How do you grip a protein surface that mixes greasy patches with positive charge? Our target, a DUF4263 domain-containing protein from Maribacter sp., offers Tyr, Trp and Ile side chains and an open strand edge, all set among lysines and arginines. A binder has to cover the first and pair with the second while accommodating those charges. Every structure and outcome we discuss is inferred from a prediction model rather than measured.

Here is the target: MKFLEKDLEDIIWDNIKDKESIENLINKGFPIYYPNKIFRQFKIGAYGIADVITFERPRWNIKKEHAIPATITVYELKKDLVSTNTFLQALRYIKGIRNYLEKREFKYPVTYKIICIGSDVNMDDDIIYLVDFLLNSNTLIFEIYTYDYSINGIGFNKEGEYKLKYEGF

And here is our starting minibinder, 86 residues long: MRIEIKGDGYIISLIFDKDGVTVSIEKLPGASYEEVDELLKKLISLGFSSIADLVEKLKELKKNTKLDIDKVIEGAEKELEKLKKR

A model of the two together, with the target as the first chain:
């Protein structure tokens, strides 16, 4: 039996569905912080179904005395290849999430993250610059990870990061 | 490490990491926005760095506030006890 994309999602979900299990994933390199809400197979109307979405509420850092905006992270999981289309799928979900939040009258600023995970990466960076143009008033962080699967379990490796904002203009 | 403390009509979430402590409060039915906002401001001003520090500072805050924080103190004490057992 071949390893399915659902099998990758199941492994991740089994470890993020409770607060103590999240530490195990973080230790294996999975790019997750401490989300307040976690959604699996989240239906976003006509925009599709996201594999995993996490939500972090706005926070205040006591020592640094600054606010941290709410963060919504879309995880797009591929058994095999992270491609340009993988990123574009996640962007479609971001648009759907923005519409969803608008219907709920969510007023707080949001940082959006896209995290794509697969066994390999082949991506055209040019599309990322086009998104940057579209998001000039917003913050989007895009990270790419690969996973490896061995007799000792699963591990995650960061392959790249793009921060799509120009606050310093 | 994340710690959650339930109060009357809200949940306080604390995250301790290398950058210090971050705090957020989720309002639930039963508390007003003004009450939650005041609590958040007081938690920020306490400047605590650990659960033990928070428990001490909350007990001192209780003496000088109209906020009913008994459940918060009890919850923080329970979380502190859990850490001592590890």
């Amino acid at each position: 039996m071949k390893f399915l994309e659902k099998d990758l999602e199941d492994i991740i979900w089994d470890n993020i569905k409770d607060k103590e299990s999240i530490e195990n994933l973080i230790n294996k390199g999975f790019p997750i912080y401490y989300p307040n809400k976690i959604f699996r197979q989240f239906k976003i109307g006509a925009y599709g179904i996201a594999d995993v979405i996490t939500f972090e509420r706005p926070r205040w850092n006591i020592k640094k005395e600054h606010a941290i905006p709410a963060t919504i992270t879309v995880y797009e999981l591929k058994k095999d290849l992270v491609s340009t289309n993988t990123f574009l799928q996640a962007l479609r979900y971001i648009k759907g999430i923005r519409n969803y939040l608008e219907k709920r009258e969510f007023k707080y600023p949001v940082t959006y993250k896209i995290i794509c995970i697969g066994s390999d990466v082949n991506m055209d960076d040019d599309i990322i610059y086009l998104v940057d143009f579209l998001l000039n008033s917003n913050t989007l962080i895009f990270e790419i990870y690969t996973y490896d699967y061995s007799i000792n379990g699963i591990g995650f490796n960061k392959e790249g990061e793009y921060k799509l904002k120009y606050e310093g203009f | 490490m994340r710690i959650e403390i339930k109060g009357d009509g809200y949940i306080i979430s604390l995250i301790f990491d290398k950058d210090g402590v971050t705090v957020s409060i989720e309002k639930l039915p039963g508390a007003s926005y003004e009450e939650v906002d005041e609590l958040l401001k007081k938690l920020i001003s306490l400047g605590f760095s650990s659960i033990a520090d928070l428990v001490e500072k909350l007990k001192e805050l209780k003496k000088n506030t109209k906020l009913d924080i008994d459940k918060v103190i009890e919850g923080a004490e329970k979380e502190l006890e859990k850490l001592k057992k590890r």

The binder's third strand pairs with the target's backbone at Trp60 and Ile62, while its first two strands lie against the target's Tyr33 and Tyr34. We compare each variant with the template, the leading design at that moment. Mutations are always in the binder.

## Ile15 and Ser49

We begin with Ile15 to Thr and Ser49 to Val. Ile15, on the second strand, rests against the target's two tyrosines; Ser49, in a loop, has no lasting contact.

The variant ranks far lower, and the model cannot place it reliably. Threonine may be too small and polar for that aromatic surface, though the loop mutation could also be responsible.

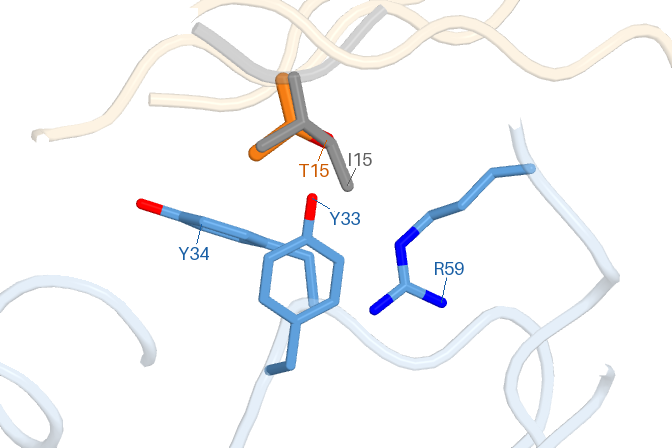
Ile15 to Thr near the target's Tyr33, Tyr34 and Arg59, with the old side chain gray, the new one orange and target residues blue. Dashes in these pictures mark polar contacts in a single prediction; the text goes by what most predictions agree on, which may be fewer bonds.

## Arg2 and Ile44

Now take Arg2 to Glu and Ile44 to Trp. Arg2, on the first strand, lies against the target's Tyr34 and hydrogen-bonds to the backbone of Tyr34 and Pro35, close to the like-charged Lys19. Ile44, on the first helix, touches the target's Trp60.

The result is a predicted loss. Yet Glu2 forms salt bridges with the target's Lys19 and Arg59, and Trp44 reaches its Asn61, Ile62 and Glu65. Perhaps these do not repay the arginine's lost hydrogen bonds, or the tryptophan is too bulky.

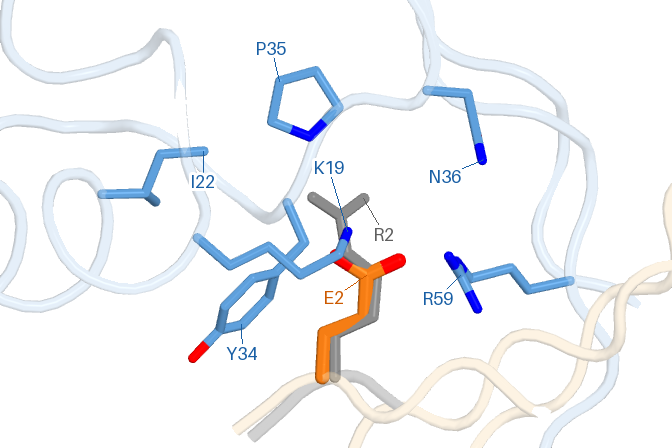
Arg2 to Glu, with the target's Lys19, Tyr34, Pro35 and Arg59.

## Asp19 and Gly47

Two loop mutations follow, Asp19 to Glu and Gly47 to Lys. Asp19 forms a salt bridge with the target's Lys64 and a backbone hydrogen bond to Asn61. Gly47 only grazes the target's Ile62.

The ranking hardly moves, so we keep the template. Glu19 retains both polar links, and Lys47 pairs with the target's Glu65. Salt bridges exposed to water often add little, which may apply here.

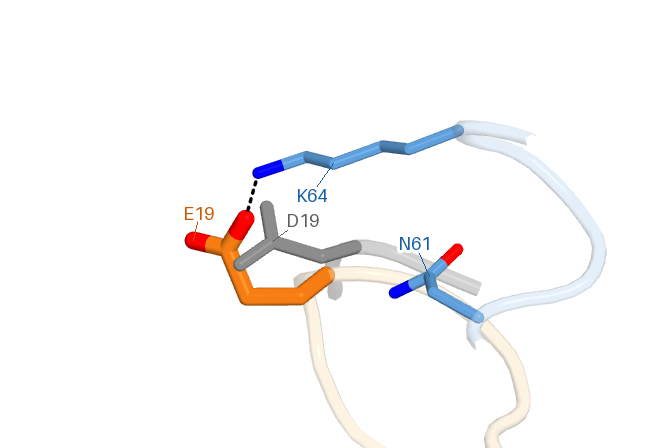
Asp19 to Glu beside the target's Asn61 and Lys64.

## Ile25 and Phe48

Consider Ile25 to Pro with Phe48 to Tyr. Ile25, on the third strand, brushes the target's Arg57, and Phe48 leans from a loop onto its Ile62.

This pair ranks much worse, with no trustworthy binding mode. Proline lacks a backbone NH and could disrupt the binder's sheet, while tyrosine brings a hydroxyl to a nonpolar contact. Either might do the damage.

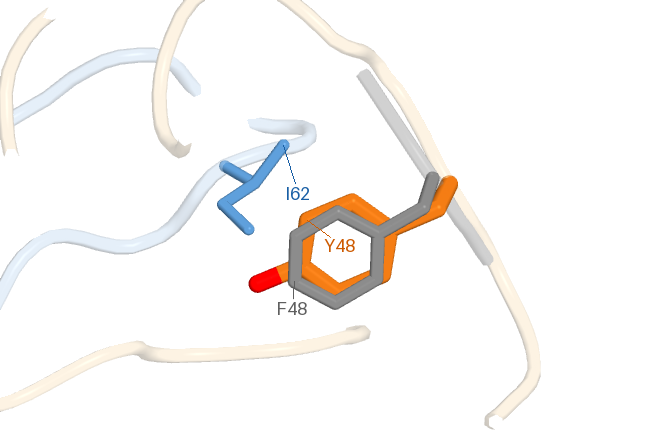
Phe48 to Tyr next to the target's Ile62.

## Glu26 and Leu43

Here we mutate Glu26 to Ser and Leu43 to Trp. Glu26, on the third strand, lies along the target's Arg57; helical Leu43 just reaches its Ile62.

We get a large predicted loss and no dependable complex. Serine removes a negative charge beside an arginine, and tryptophan may crowd the binder's own helix packing.

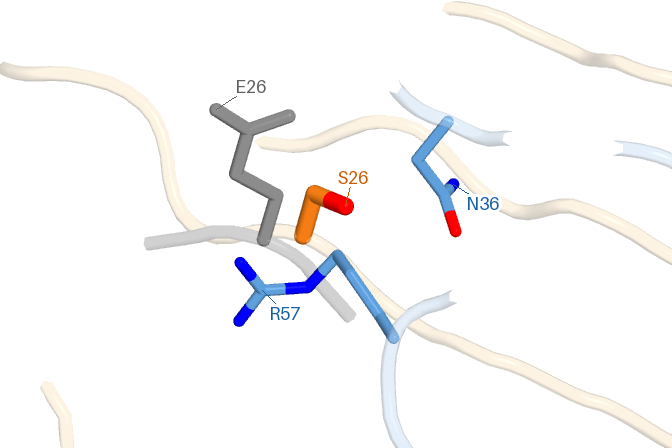
Glu26 to Ser, with the target's Asn36 and Arg57.

## Val23 and Ile44

Next come Val23 to Leu and Ile44 to Ala. Val23 pairs its backbone with the target's Trp60 and touches Ile62, while Ile44 meets Trp60 from the helix.

The variant ranks level with the template, which stays. Leu23 preserves both interactions, and Ala44 scarcely reaches the target. Either the Ile44 contact is dispensable, or the larger leucine makes up for it.

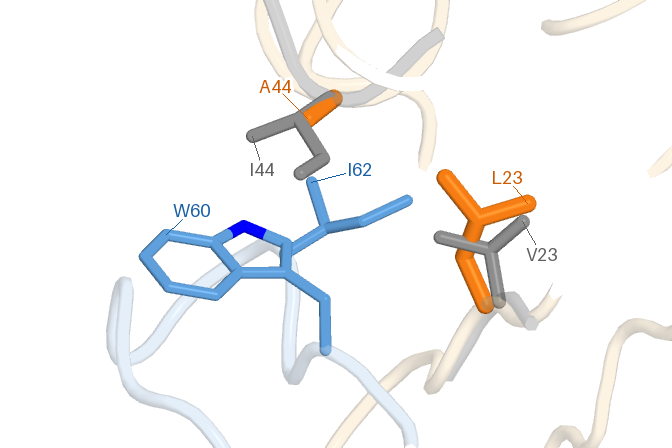
Val23 to Leu and Ile44 to Ala, by the target's Trp60 and Ile62.

## Ile15 and Glu26

With Ile15 to Ser and Glu26 to Ile, we alter the residue on the target's tyrosines and the one alongside its Arg57.

The ranking falls a long way, and the binder's placement becomes uncertain. Both positions have now appeared in two steep losses. That suggests a need for nonpolar bulk at 15 or an acid at 26, without separating the two.

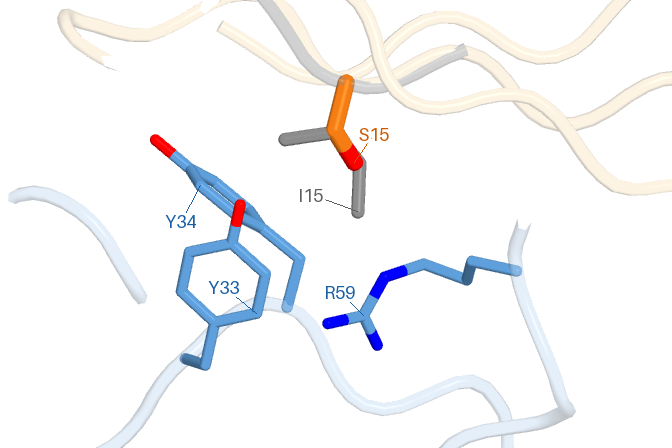
Ile15 to Ser, laid onto the template's pose near the target's Tyr33, Tyr34 and Arg59.

## Thr22 and Glu26

On the third strand, we try Thr22 to Ala and Glu26 to Asp. Thr22 touches the target's Arg59, Trp60 and Asn61, and Glu26 its Arg57.

This variant ranks lower. Asp26 gains a salt bridge to Arg57, but Ala22 keeps only the Arg59 contact. Thinner coverage of the target's strand is a plausible cause, although the shorter acid may contribute.

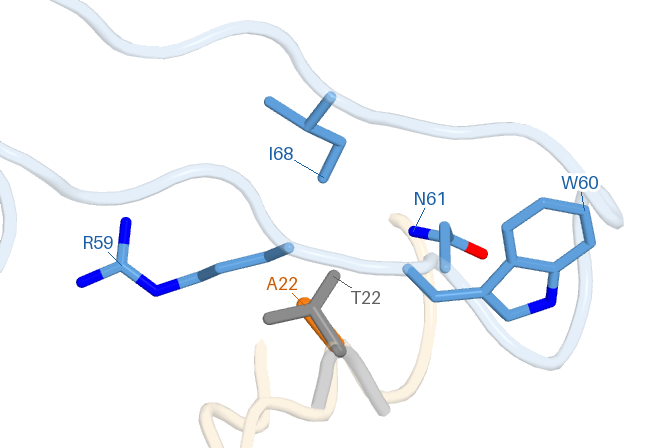
Thr22 to Ala, facing the target's Arg59, Trp60, Asn61 and Ile68.

## Leu43 and Phe48

Leu43 to Gly and Phe48 to Leu both concern the target's Ile62, which Leu43 skims and Phe48 rests against.

The predicted loss is severe, leaving no credible docked structure. Glycine tends to destabilize helices, and both mutations remove hydrophobic bulk, so the binder's fold may suffer along with its interface.

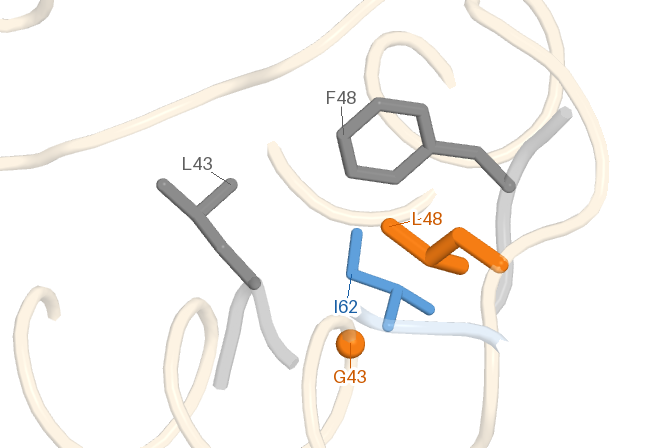
Phe48 to Leu and Leu43 to Gly, laid onto the template's pose at the target's Ile62.

## Thr22 and Gly47

Now we combine Thr22 to Gln with Gly47 to Lys. Thr22 spans the target's Arg59 to Asn61, and Gly47 sits at the fringe of its Ile62.

This one ranks higher, and both mutations enter the template. Gln22 lies against the target's Arg59 and Asn61, while Lys47 touches Ile62 and forms a salt bridge with Glu65. Lys47 brought no gain alongside Glu19, which hints that the longer, polar glutamine matters, but we never see either mutation alone.

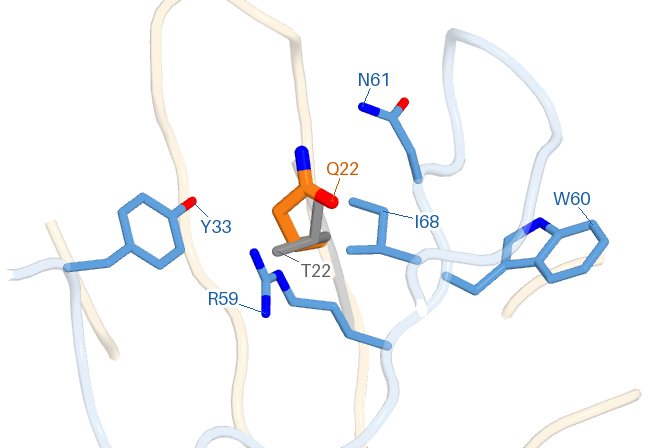
Thr22 to Gln among the target's Tyr33, Arg59, Trp60, Asn61 and Ile68.

## Arg2 and Ile44 again

From this template we make Arg2 to Phe and Ile44 to Val. Arg2 lies against the target's Tyr34 and hydrogen-bonds with Lys19, Tyr34 and Pro35; Ile44 touches its Trp60.

The variant ranks worse. Val44 still reaches Trp60, and Phe2 contacts the target's Lys19 and Tyr34 without the hydrogen bonds. Since even alanine was tolerated at 44, albeit with Leu23, suspicion falls on the rigid ring at position 2.

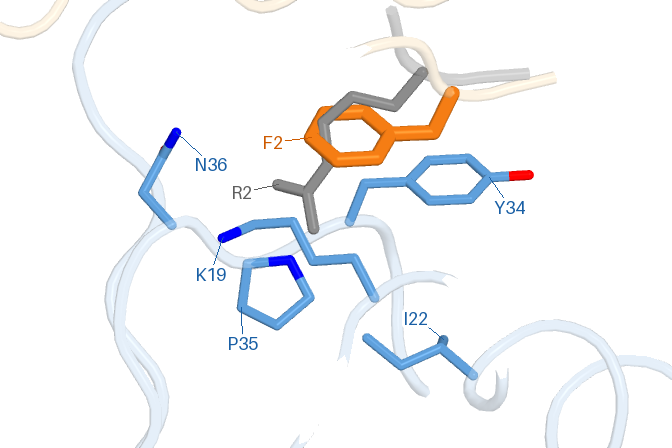
Arg2 to Phe, with the target's Lys19, Tyr34 and Pro35.

## Ile15 and Phe48

What about Ile15 to Val and Phe48 to Trp? Ile15 covers the target's tyrosine pair, and Phe48 its Ile62.

Together they give a predicted loss. Both new residues keep the same partners, so the contacts offer no explanation. The fit may simply be sensitive to size at one or both sites.

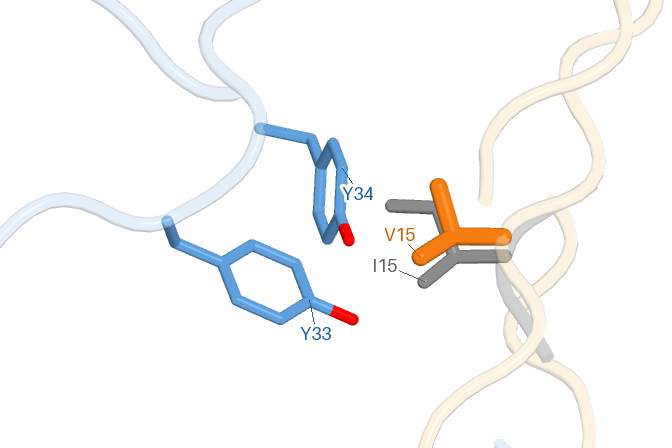
Ile15 to Val against the target's Tyr33 and Tyr34.

## Gln22 and Val72

We turn to Gln22 to Lys and Val72 to Tyr. Gln22 contacts the target's Arg59 and Asn61, whereas Val72, on the third helix, makes no steady contact.

The ranking is essentially unchanged, and the template stands. Lys22 keeps both partners and adds the target's Ile68; Tyr72 stays out of the interface. A lysine tolerated beside an arginine suggests that reach counts for more than charge at 22.

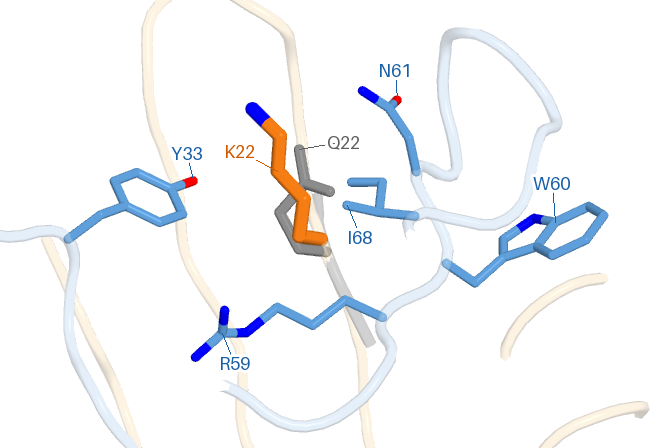
Gln22 to Lys, with the target's Tyr33, Arg59, Asn61 and Ile68.

## Ile15 and Asp17

Take Ile15 to Met and Asp17 to Trp. Ile15 sits on the target's tyrosines, and Asp17, in the adjoining loop, hydrogen-bonds to Tyr33.

Here the design ranks lower. Both newcomers touch the two tyrosines, and Met15 also reaches the target's Arg59, but the hydrogen bond is gone. Extra nonpolar contact may be a poor substitute for that bond, or for isoleucine's branched shape.

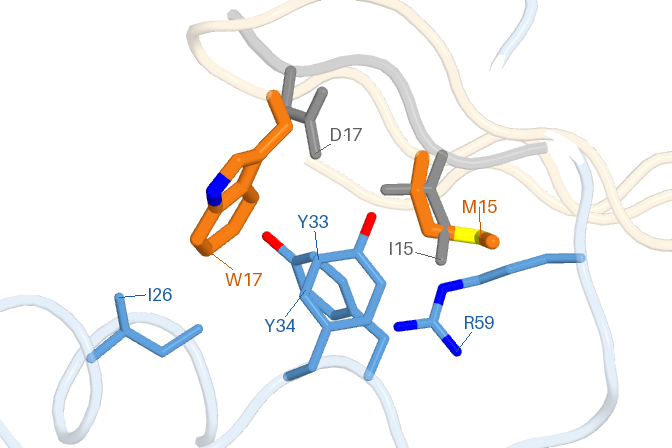
Ile15 to Met and Asp17 to Trp, near the target's Ile26, Tyr33, Tyr34 and Arg59.

## Arg2 and Val21

Now for Arg2 to Met and Val21 to Pro. Arg2 makes its hydrogen bonds around the target's Lys19, Tyr34 and Pro35. Val21, early in the third strand, meets the target's Ile62 through both backbone and side chain.

We see a predicted gain and carry both mutations forward. Met2 nestles against the target's Lys19 and Tyr34. Like phenylalanine, it gives up the hydrogen bonds and the positive charge, but its flexible chain may fit better. Pro21 keeps the backbone bond to Ile62, presumably through its carbonyl, and may stiffen the strand's entry. Elsewhere, the binder's Ser13 bonds to the target's Asn36, and Glu26 pairs with its Lys37. We cannot divide the credit between the mutations.

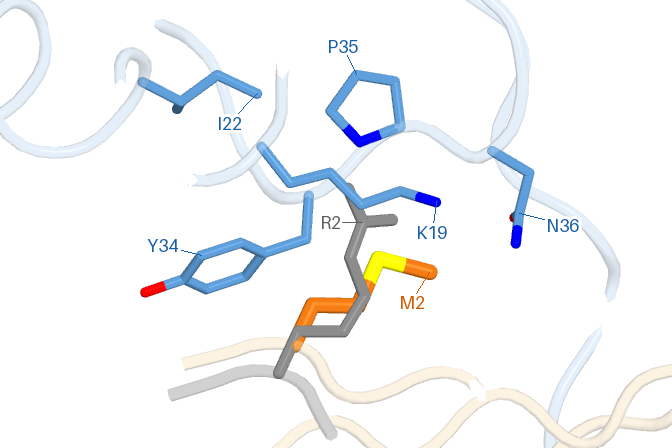
Arg2 to Met, with the target's Lys19, Tyr34 and Pro35.

## The design and its target

That variant is our best overall. With Met2, Pro21, Gln22 and Lys47, it ranks far higher than the start, and its interface is confidently predicted.

Its sequence is: MMIEIKGDGYIISLIFDKDGPQVSIEKLPGASYEEVDELLKKLISLKFSSIADLVEKLKELKKNTKLDIDKVIEGAEKELEKLKKR

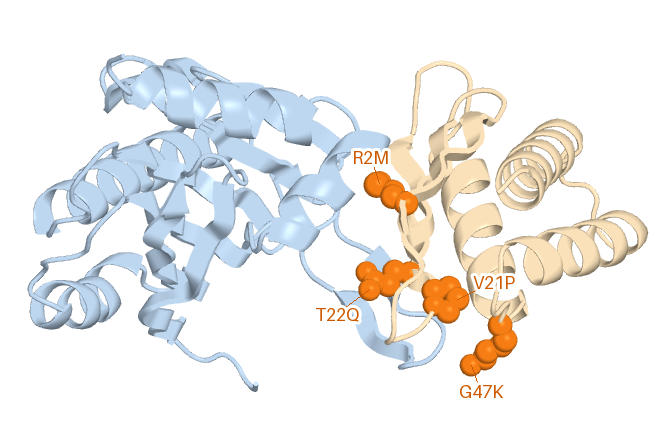
The final complex, with the target pale blue, the binder pale orange and side chains that differ from the start as orange spheres.

So what does this target want? Bearing in mind that mutations came in pairs, the predictions favor backbone pairing from binder positions 21 and 23 to the target's Ile62 and Trp60. Between them, they favor a long polar residue; in the final model, Gln22 hydrogen-bonds to the target's Tyr33 and Arg59. The target's tyrosines are best served by Ile15, a flexible Met2 and a hydrogen-bonding Asp17, and its Ile62 by Phe48. Around the rim, the binder's Glu4, Asp19, Glu26 and Lys47 meet the target's Lys19, Lys64, Lys37 and Glu65.

The predictions argue against small polar residues at 15, dropping the acid at 26, proline at 25, and replacing Leu43 or Phe48. Nor do they reliably reward an added salt bridge or a bigger aromatic ring.